The target is a phosphopantetheine-binding protein from Bacillota.

Target sequence: MEEKIVRVIKENISRPVSLDKESSLAANGIDSIEFITIVIALEEEFDIKFGDMQLVYSNYKTLGQLLSTVQQVIEEKNN

Starting minibinder sequence: SMNLLYAKALAFQILKYLVKTKKAGYDEFDEEVLEKKIEFLDEVEKEFPDDPEFQKFIKKLIKLGKKALKRVREEGAEEALEEFMEDLKDLLD

A model of the two together, with the target as the first chain:
């Protein structure tokens, strides 16, 4: 599951870099526009919907927090 | 503050609409949809008059949205919306 999420993220950023779950989105090369592009791609891939507060880029202190949120949204849809 | 987070969520919803519009092609852009979103922000601005961080943010967001609408009408959607996305990035980053 995480590997599939990471693949979608890598496909939607401007450069192919190793992602670091302990680093910020910005340090991983993800700005606000790329973040929303990733959100749209994840919603399409997994047939999920981010809630309003989950769209707020600054709520994610690390890439790991975004990955955890995506996994949680997927799990909530499947239950 | 919760009011500021709500205002940021509204800005991200607009950004999401713009990115989806770009993916679909700017020739399918519906100016009335964007206009209604900006009109809603004018209403939201009135809800928290005593929150200075919210007021500063929501007024800037409205100004950027109205600038974008004017530019769409004068110069066309592609250039106006690309600039609006960059302005939103600067506001939200």
């Amino acid at each position: 599951m995480e590997e599939k999420i990471v693949r979608v993220i890598k496909e939607n950023i401007s450069r192919p870099v190793s992602l670091d779950k302990e680093s910020s989105l910005a340090a991983n090369g993800i700005d606000s526009i790329e973040f929303i592009t990733i959100v749209i791609a994840l919603e399409e891939e997994f047939d999920i919907k981010f809630g309003d507060m989950q769209l707020v880029y600054s709520n994610y202190k690390t890439l790991g927090q975004l990955l955890s949120t995506v996994q949680q949204v997927i799990e909530e849809k499947n239950n | 503050s919760m009011n500021l987070l709500y205002a940021k969520a509204l800005a991200f919803q607009i950004l999401k609409y713009l990115v989806k519009t770009k993916k679909a092609g700017y020739d399918e852009f519906d100016e009335e949809v964007l206009e209604k979103k900006i009109e809603f922000l004018d209403e939201v601005e009135k809800e928290f008059p005593d929150d200075p961080e919210f007021q500063k943010f929501i007024k800037k967001l409205i100004k950027l949205g109205k600038k974008a609408l004017k530019r769409v009408r004068e110069e066309g959607a592609e250039e106006a919306l690309e600039e609006f996305m960059e302005d939103l990035k600067d506001l939200l980053d």

None of these binders has been made or tested, so every structure and binding effect below is a prediction.

## Trial 1: L5N/V72I

Binder residue L5, in helix 1, only grazes the target's M53, V56 and N59, while V72, in helix 3, has no lasting target contact. What does L5N/V72I do?

The calculation favors it, and it becomes the parent sequence, the running best on which further edits are made. N5 hydrogen-bonds to target N59, and binder F12 gains contact with target S32. I72 stays out of the interface, so trading a loosely placed leucine for a polar partner is the likelier explanation.

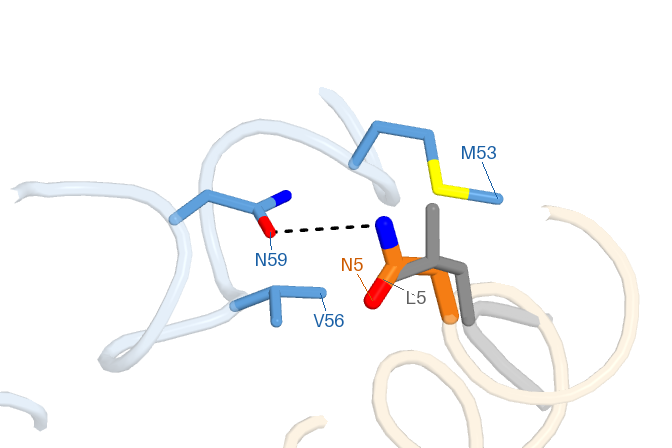
L5N beside target M53, V56 and N59, with the old side chain in gray, the new one in orange and target residues in blue. Throughout, dashed lines are the polar contacts of just the one model drawn; a bond that most other predictions lack is treated as absent in the text.

## Trial 2: L15F/K20I

In helix 1, L15 rests against the target's S32, I33 and I36, and K20 against its I40. How does L15F/K20I compare?

It is a much poorer predicted binder. Both new residues keep the same partners, and binder K8 even adds a hydrogen bond to target S58, so the contacts do not explain the drop.

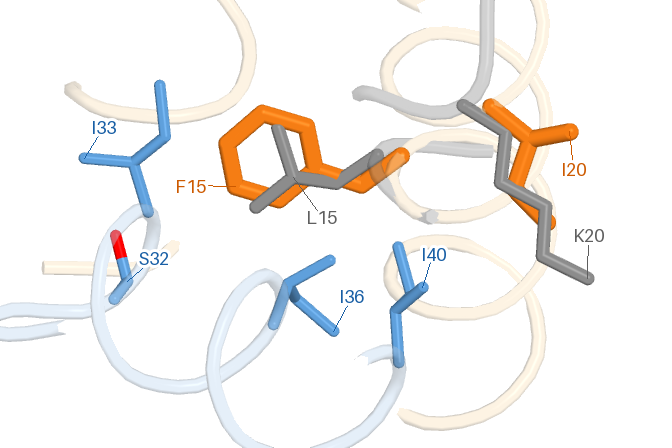
L15F/K20I with target S32, I33, I36 and I40.

## Trial 3: F12N/K16E

F12 lies across the target's S32, I36, L55, V56 and Y57. One helical turn along, K16 touches target I36, I40 and L55 and forms a salt bridge with E43. What happens with F12N/K16E?

The calculation strongly disfavors the pair. N12 keeps target I36 and L55, hydrogen-bonding to the latter's backbone, but lets the rest go. E16 loses L55 and puts a negative charge near target E43. Turning attraction into repulsion is a plausible cause, though the edits are not separated.

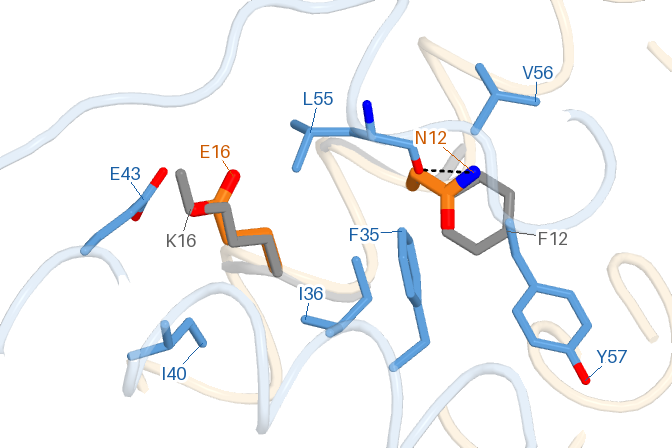
F12N/K16E with target I36, I40, E43, L55, V56 and Y57.

## Trial 4: Y6H/K16D

Y6 touches the target's M53, while K16 spans its hydrophobic I36/I40/L55 patch to reach E43. Where does Y6H/K16D lead?

The result is a far poorer predicted binder, with no reliable placement on the target. There are no new contacts to trust, but a short, acidic aspartate seems ill suited to covering a greasy patch beside a glutamate.

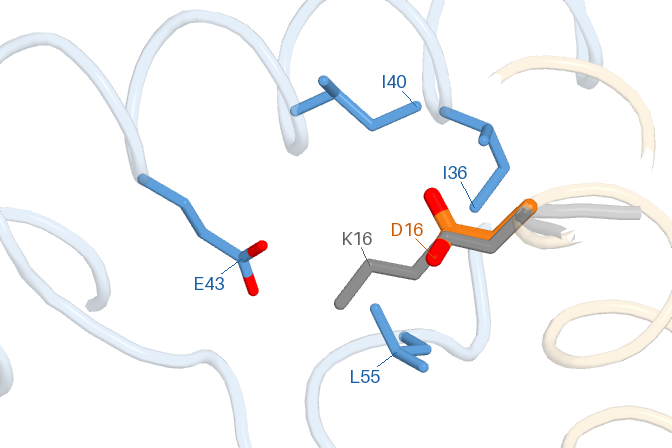
K16D laid onto the parent's pose, with target I36, I40, E43 and L55.

## Trial 5: Q13F/K16R

Q13 hydrogen-bonds to the target's D52, and K16 pairs with its E43 while touching I36, I40 and L55. How does Q13F/K16R fare?

It is heavily disfavored by the calculation. F13 leans on target D52 and L55 but cannot supply the hydrogen bond. R16 keeps the salt bridge, yet leaves L55 and sits near the like charge of target K49. Binder N5 also loses its bond to target N59. Any of these could contribute.

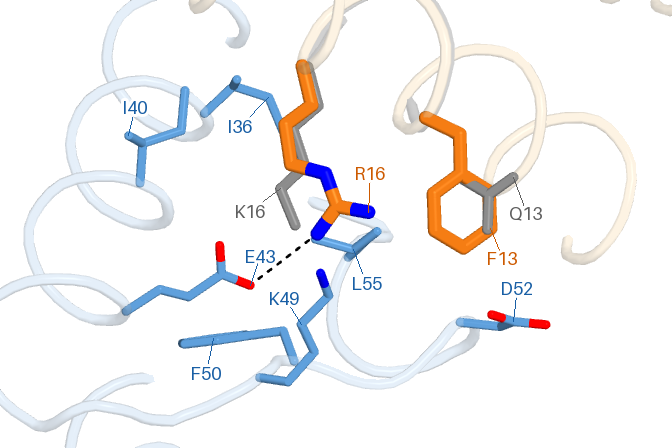
Q13F/K16R with target I36, I40, E43, K49, D52 and L55.

## Trial 6: F12M/V19I/D93H

F12 covers the target's S32, I36 and L55 through Y57, and V19 meets its I36 and I40. D93, at the binder's C-terminus, hydrogen-bonds to the side chain and backbone of target S32, close to the like-charged D31. What comes of F12M/V19I/D93H?

This is a poorer predicted binder. M12 trades target S32 and V56 for F35, and I19 adds I33, but H93 merely brushes Y57. The hydrogen bonds from positions 93 and 5 are gone, which may outweigh any new packing.

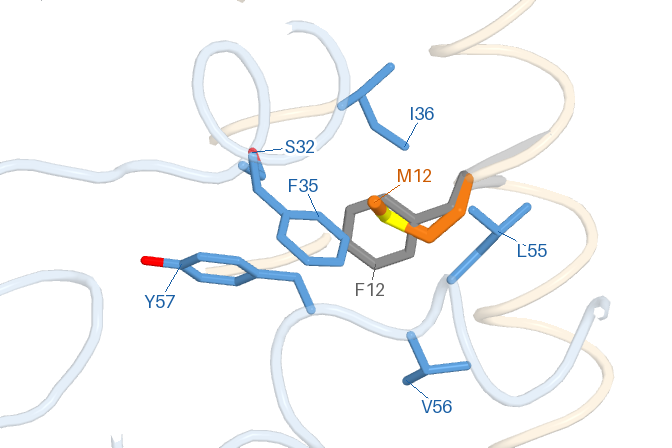
F12M with target S32, F35, I36, L55, V56 and Y57.

## Trial 7: L15M/V19W/D93A

L15 and V19 share the target helix carrying I33, I36 and I40, while D93 holds S32 at its start. How does the calculation treat L15M/V19W/D93A?

It disfavors the variant by a wide margin. W19 spreads onto target I33 and T37, but M15 loses S32, A93 has no stable contact, and binder K89 no longer rests on target D31. The larger ring apparently cannot make up for a looser hold around D31 and S32.

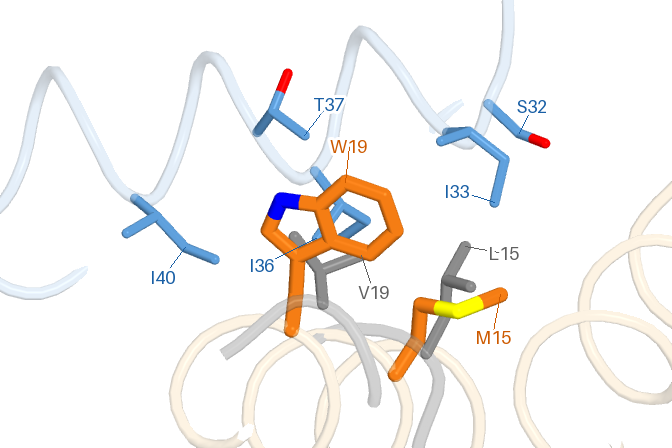
L15M/V19W with target S32, I33, I36, T37 and I40.

## Trial 8: L15F/K16W

L15 contacts the target's S32, I33 and I36, and its neighbor K16 contacts I36, I40, E43 and L55. What is the effect of L15F/K16W?

The variant is a much poorer predicted binder, and its position on the target is uncertain. Adjacent bulky rings may crowd the interface, but L15F also appeared in trial 2, so tryptophan cannot be singled out.

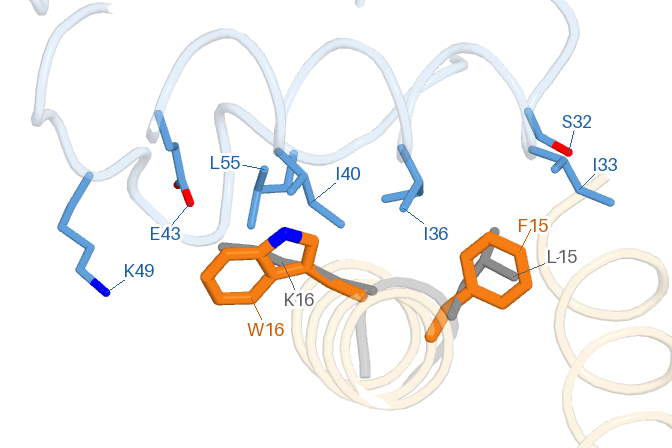
L15F/K16W with target S32, I33, I36, I40, E43 and L55.

## Trial 9: L10V/K16Y/K89R

L10 has no regular target contact, K16 reaches over the target's hydrophobic patch to E43, and K89, in helix 4, lies against its D31 and I33. What does L10V/K16Y/K89R bring?

This combination is favored by the calculation and becomes the parent sequence. Y16 retains target I36, I40 and L55, and both packs against E43 and hydrogen-bonds to it. R89 forms a salt bridge with target D31, while V10 remains uninvolved. Tyrosine plausibly suits its site by offering a ring to the patch and a hydroxyl to the charged rim, though the credit may be shared.

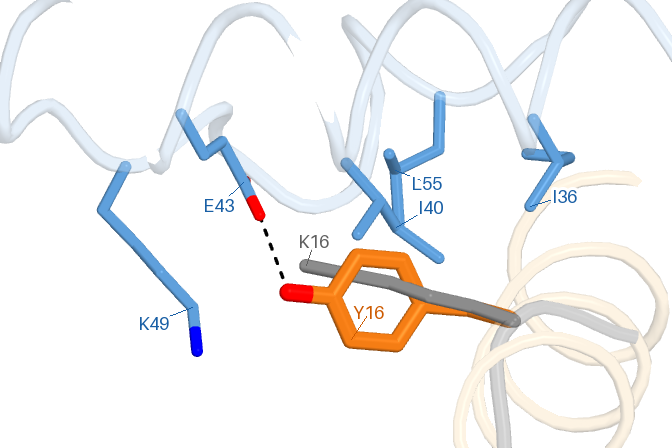
K16Y with target I36, I40, E43, K49 and L55.

## Trial 10: N5E/R89K

N5 touches the target's M53 and hydrogen-bonds to N59, and R89 contacts its I33 and pairs with D31. How does N5E/R89K perform?

The calculation disfavors it. K89 preserves arginine's contacts, salt bridge included, whereas E5 only skims target M53, V56 and N59. That points to the lost hydrogen bond at position 5 as the likelier cost.

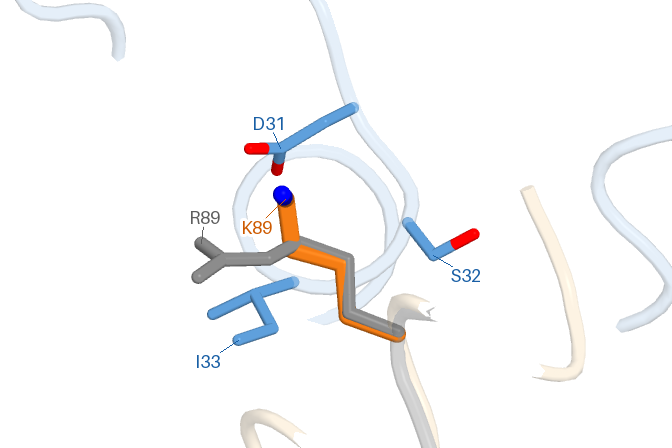
R89K with target D31, S32 and I33.

## Trial 11: A9F/R89Y

A9 sits against the target's M53, and R89 against its D31 and I33. What follows from A9F/R89Y?

A far poorer predicted binder results, without a dependable binding pose. Phenylalanine may be too large for alanine's space, and tyrosine cannot form a salt bridge with target D31, but both explanations remain conjecture.

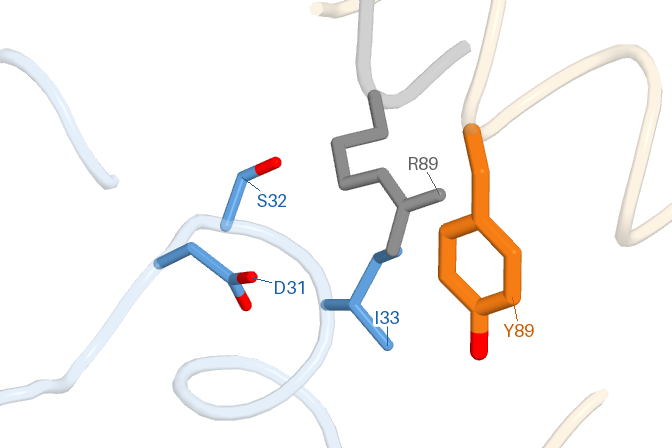
R89Y with target D31, S32 and I33.

## Trial 12: A9L/D93L

With A9 on the target's M53 and D93 hydrogen-bonded to its S32, what does A9L/D93L change?

The pair is strongly disfavored by the calculation. L9 meets target D52 and V56 instead, and L93 makes no persistent contact. Binder N5 loses target M53 and N59, and binder F12 loses L55. This suggests that extra bulk at position 9 displaces helix 1, while the C-terminus gives up its anchor.

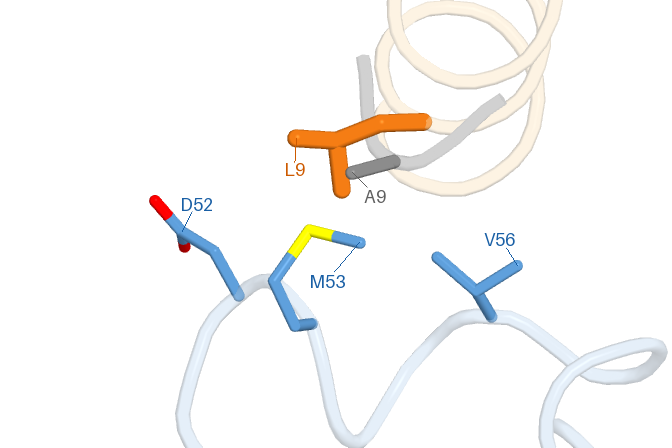
A9L with target D52, M53 and V56.

## Trial 13: Y16F/D93E

Y16 covers the target's I36, I40 and L55 and hydrogen-bonds to E43, while D93 bonds to its S32. How does Y16F/D93E compare with the parent sequence?

It comes out as a poorer predicted binder. F16 keeps the packing but lacks the hydrogen bond. E93 keeps the bonds to target S32, still near D31, and adds packing against S32 and Y57. The missing hydroxyl is the visible loss, although the longer acid could also fit less well.

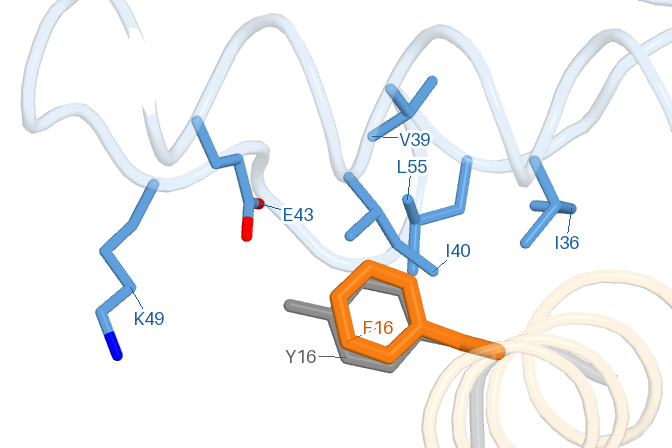
Y16F with target I36, I40, E43, K49 and L55.

## Trial 14: K8R/F12A

K8 makes only glancing contact with the target's V56 and S58, while F12 stretches across its S32, I36, L55, V56 and Y57. What happens with K8R/F12A?

This is a better predicted binder, and both edits enter the parent sequence. R8 settles against target V56, and A12 touches only L55. Meanwhile, binder R89 and the backbone of D93 gain contacts with target S32. Removing the ring may let the C-terminal end sit closer. The earlier asparagine and methionine at position 12 came with other edits, so they say little about size alone.

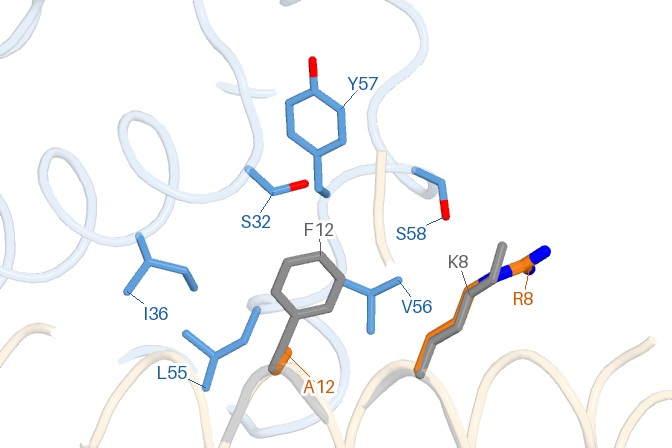
K8R/F12A with target S32, I36, L55, V56, Y57 and S58.

## Trial 15: R8K/Q13N

R8 rests on the target's V56, and Q13 both touches and hydrogen-bonds to its D52. Where does R8K/Q13N land?

The calculation sees little difference, and the parent sequence stays. K8 keeps target V56 and adds a hydrogen bond to S58, while the shorter N13 hardly reaches D52. These changes may cancel. Lysine's adequacy here also hints that F12A mattered more in trial 14.

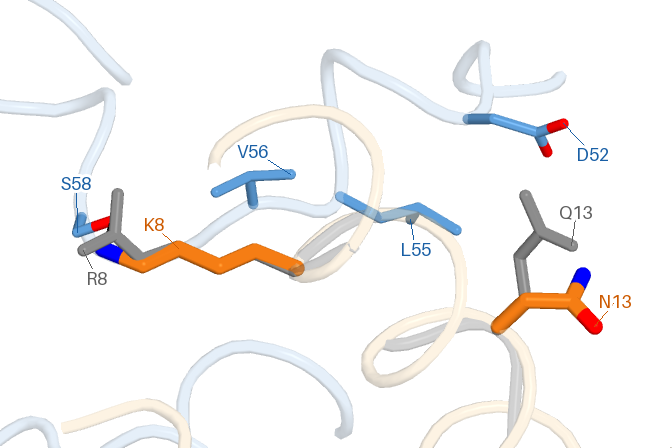
R8K/Q13N with target D52, L55, V56 and S58.

## Trial 16: N5H/L15I

N5 engages the target's M53 and N59, and L15 its S32, I33 and I36. What does the calculation make of N5H/L15I?

It disfavors them. H5 keeps asparagine's contacts and adds target V56, but I15 loses S32. The recently gained S32 contacts of binder R89 and the D93 backbone vanish too, as does Q13's packing on target D52. Isoleucine, which branches nearer the backbone, may fit less well than leucine.

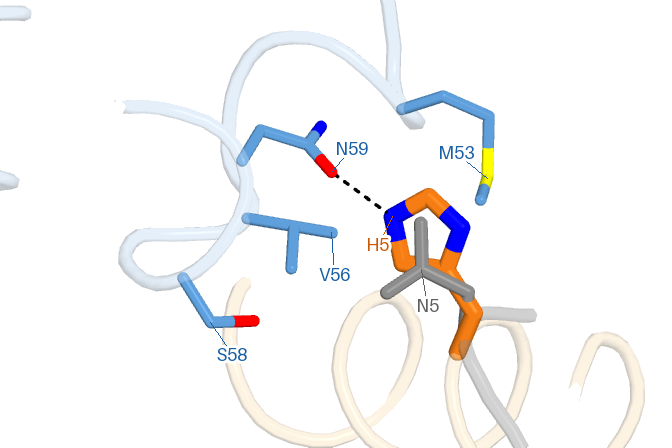
N5H with target M53, V56, S58 and N59.

## Trial 17: Y16F/K23R/M85I

Y16 now hydrogen-bonds to the target's K49 as well as E43. K23 touches target I40 and forms a salt bridge with E44, and M85, in helix 4, grazes I33. How does Y16F/K23R/M85I fare?

It is neither favored nor disfavored by the calculation, so the parent sequence is kept. F16 retains its packing without the hydrogen bonds, R23 reproduces lysine's contacts, and I85 packs against target I33. Binder L15 and V19 lose target I33 and T37, respectively. Either the hydroxyl is worth less than trial 13 suggests, or the other edits compensate.

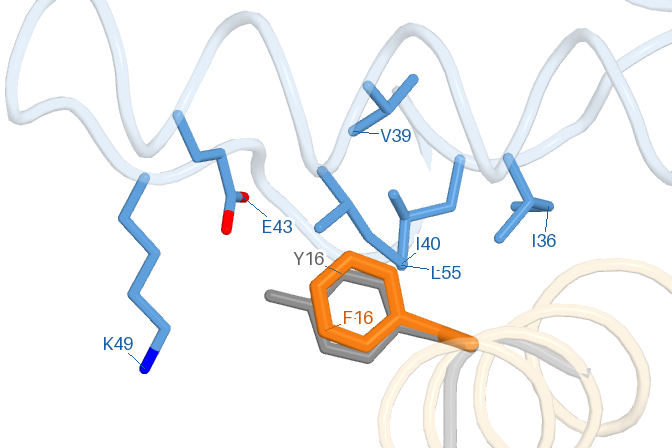
Y16F with target I36, I40, E43, K49 and L55.

## What this target wants

The best design comes from trial 14 and carries L5N/K8R/L10V/F12A/K16Y/V72I/K89R. It is a much better predicted binder than the start, with a confidently modelled interface.

Final sequence: SMNLNYARAVAAQILYYLVKTKKAGYDEFDEEVLEKKIEFLDEVEKEFPDDPEFQKFIKKLIKLGKKALKRIREEGAEEALEEFMEDLRDLLD

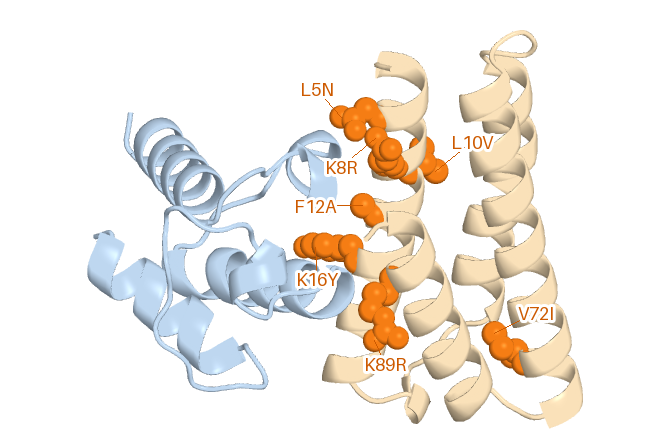
The final complex, with the target in pale blue, the binder in pale orange and side chains that differ from the start as orange spheres.

The predictions favor an interface carried by helix 1, with L15, Y16 and V19 covering the target's hydrophobic I33, I36, I40 and L55. Position 16 does best with tyrosine, whose hydroxyl reaches target E43 and K49, though phenylalanine can hold level alongside other edits. Small alanines suit positions 9 and 12, facing target M53 and L55.

Around that core, the calculation favors matched polar partners: binder N5 for target N59, Q13 for D52, and lysine or arginine at position 23 for E44. Either basic residue also serves at position 8, against target V56. At the C-terminal end, it prefers a positive residue at 89 for target D31, and aspartate at 93 for S32, despite the nearby negative charge.

The things to avoid are acids at position 16, bulk at 9, replacing L15 and giving up the hydrogen bonds at 93. Every edit traveled with others, so these preferences are inferences, but a larger side chain with more contacts is clearly no guarantee of a better predicted binder.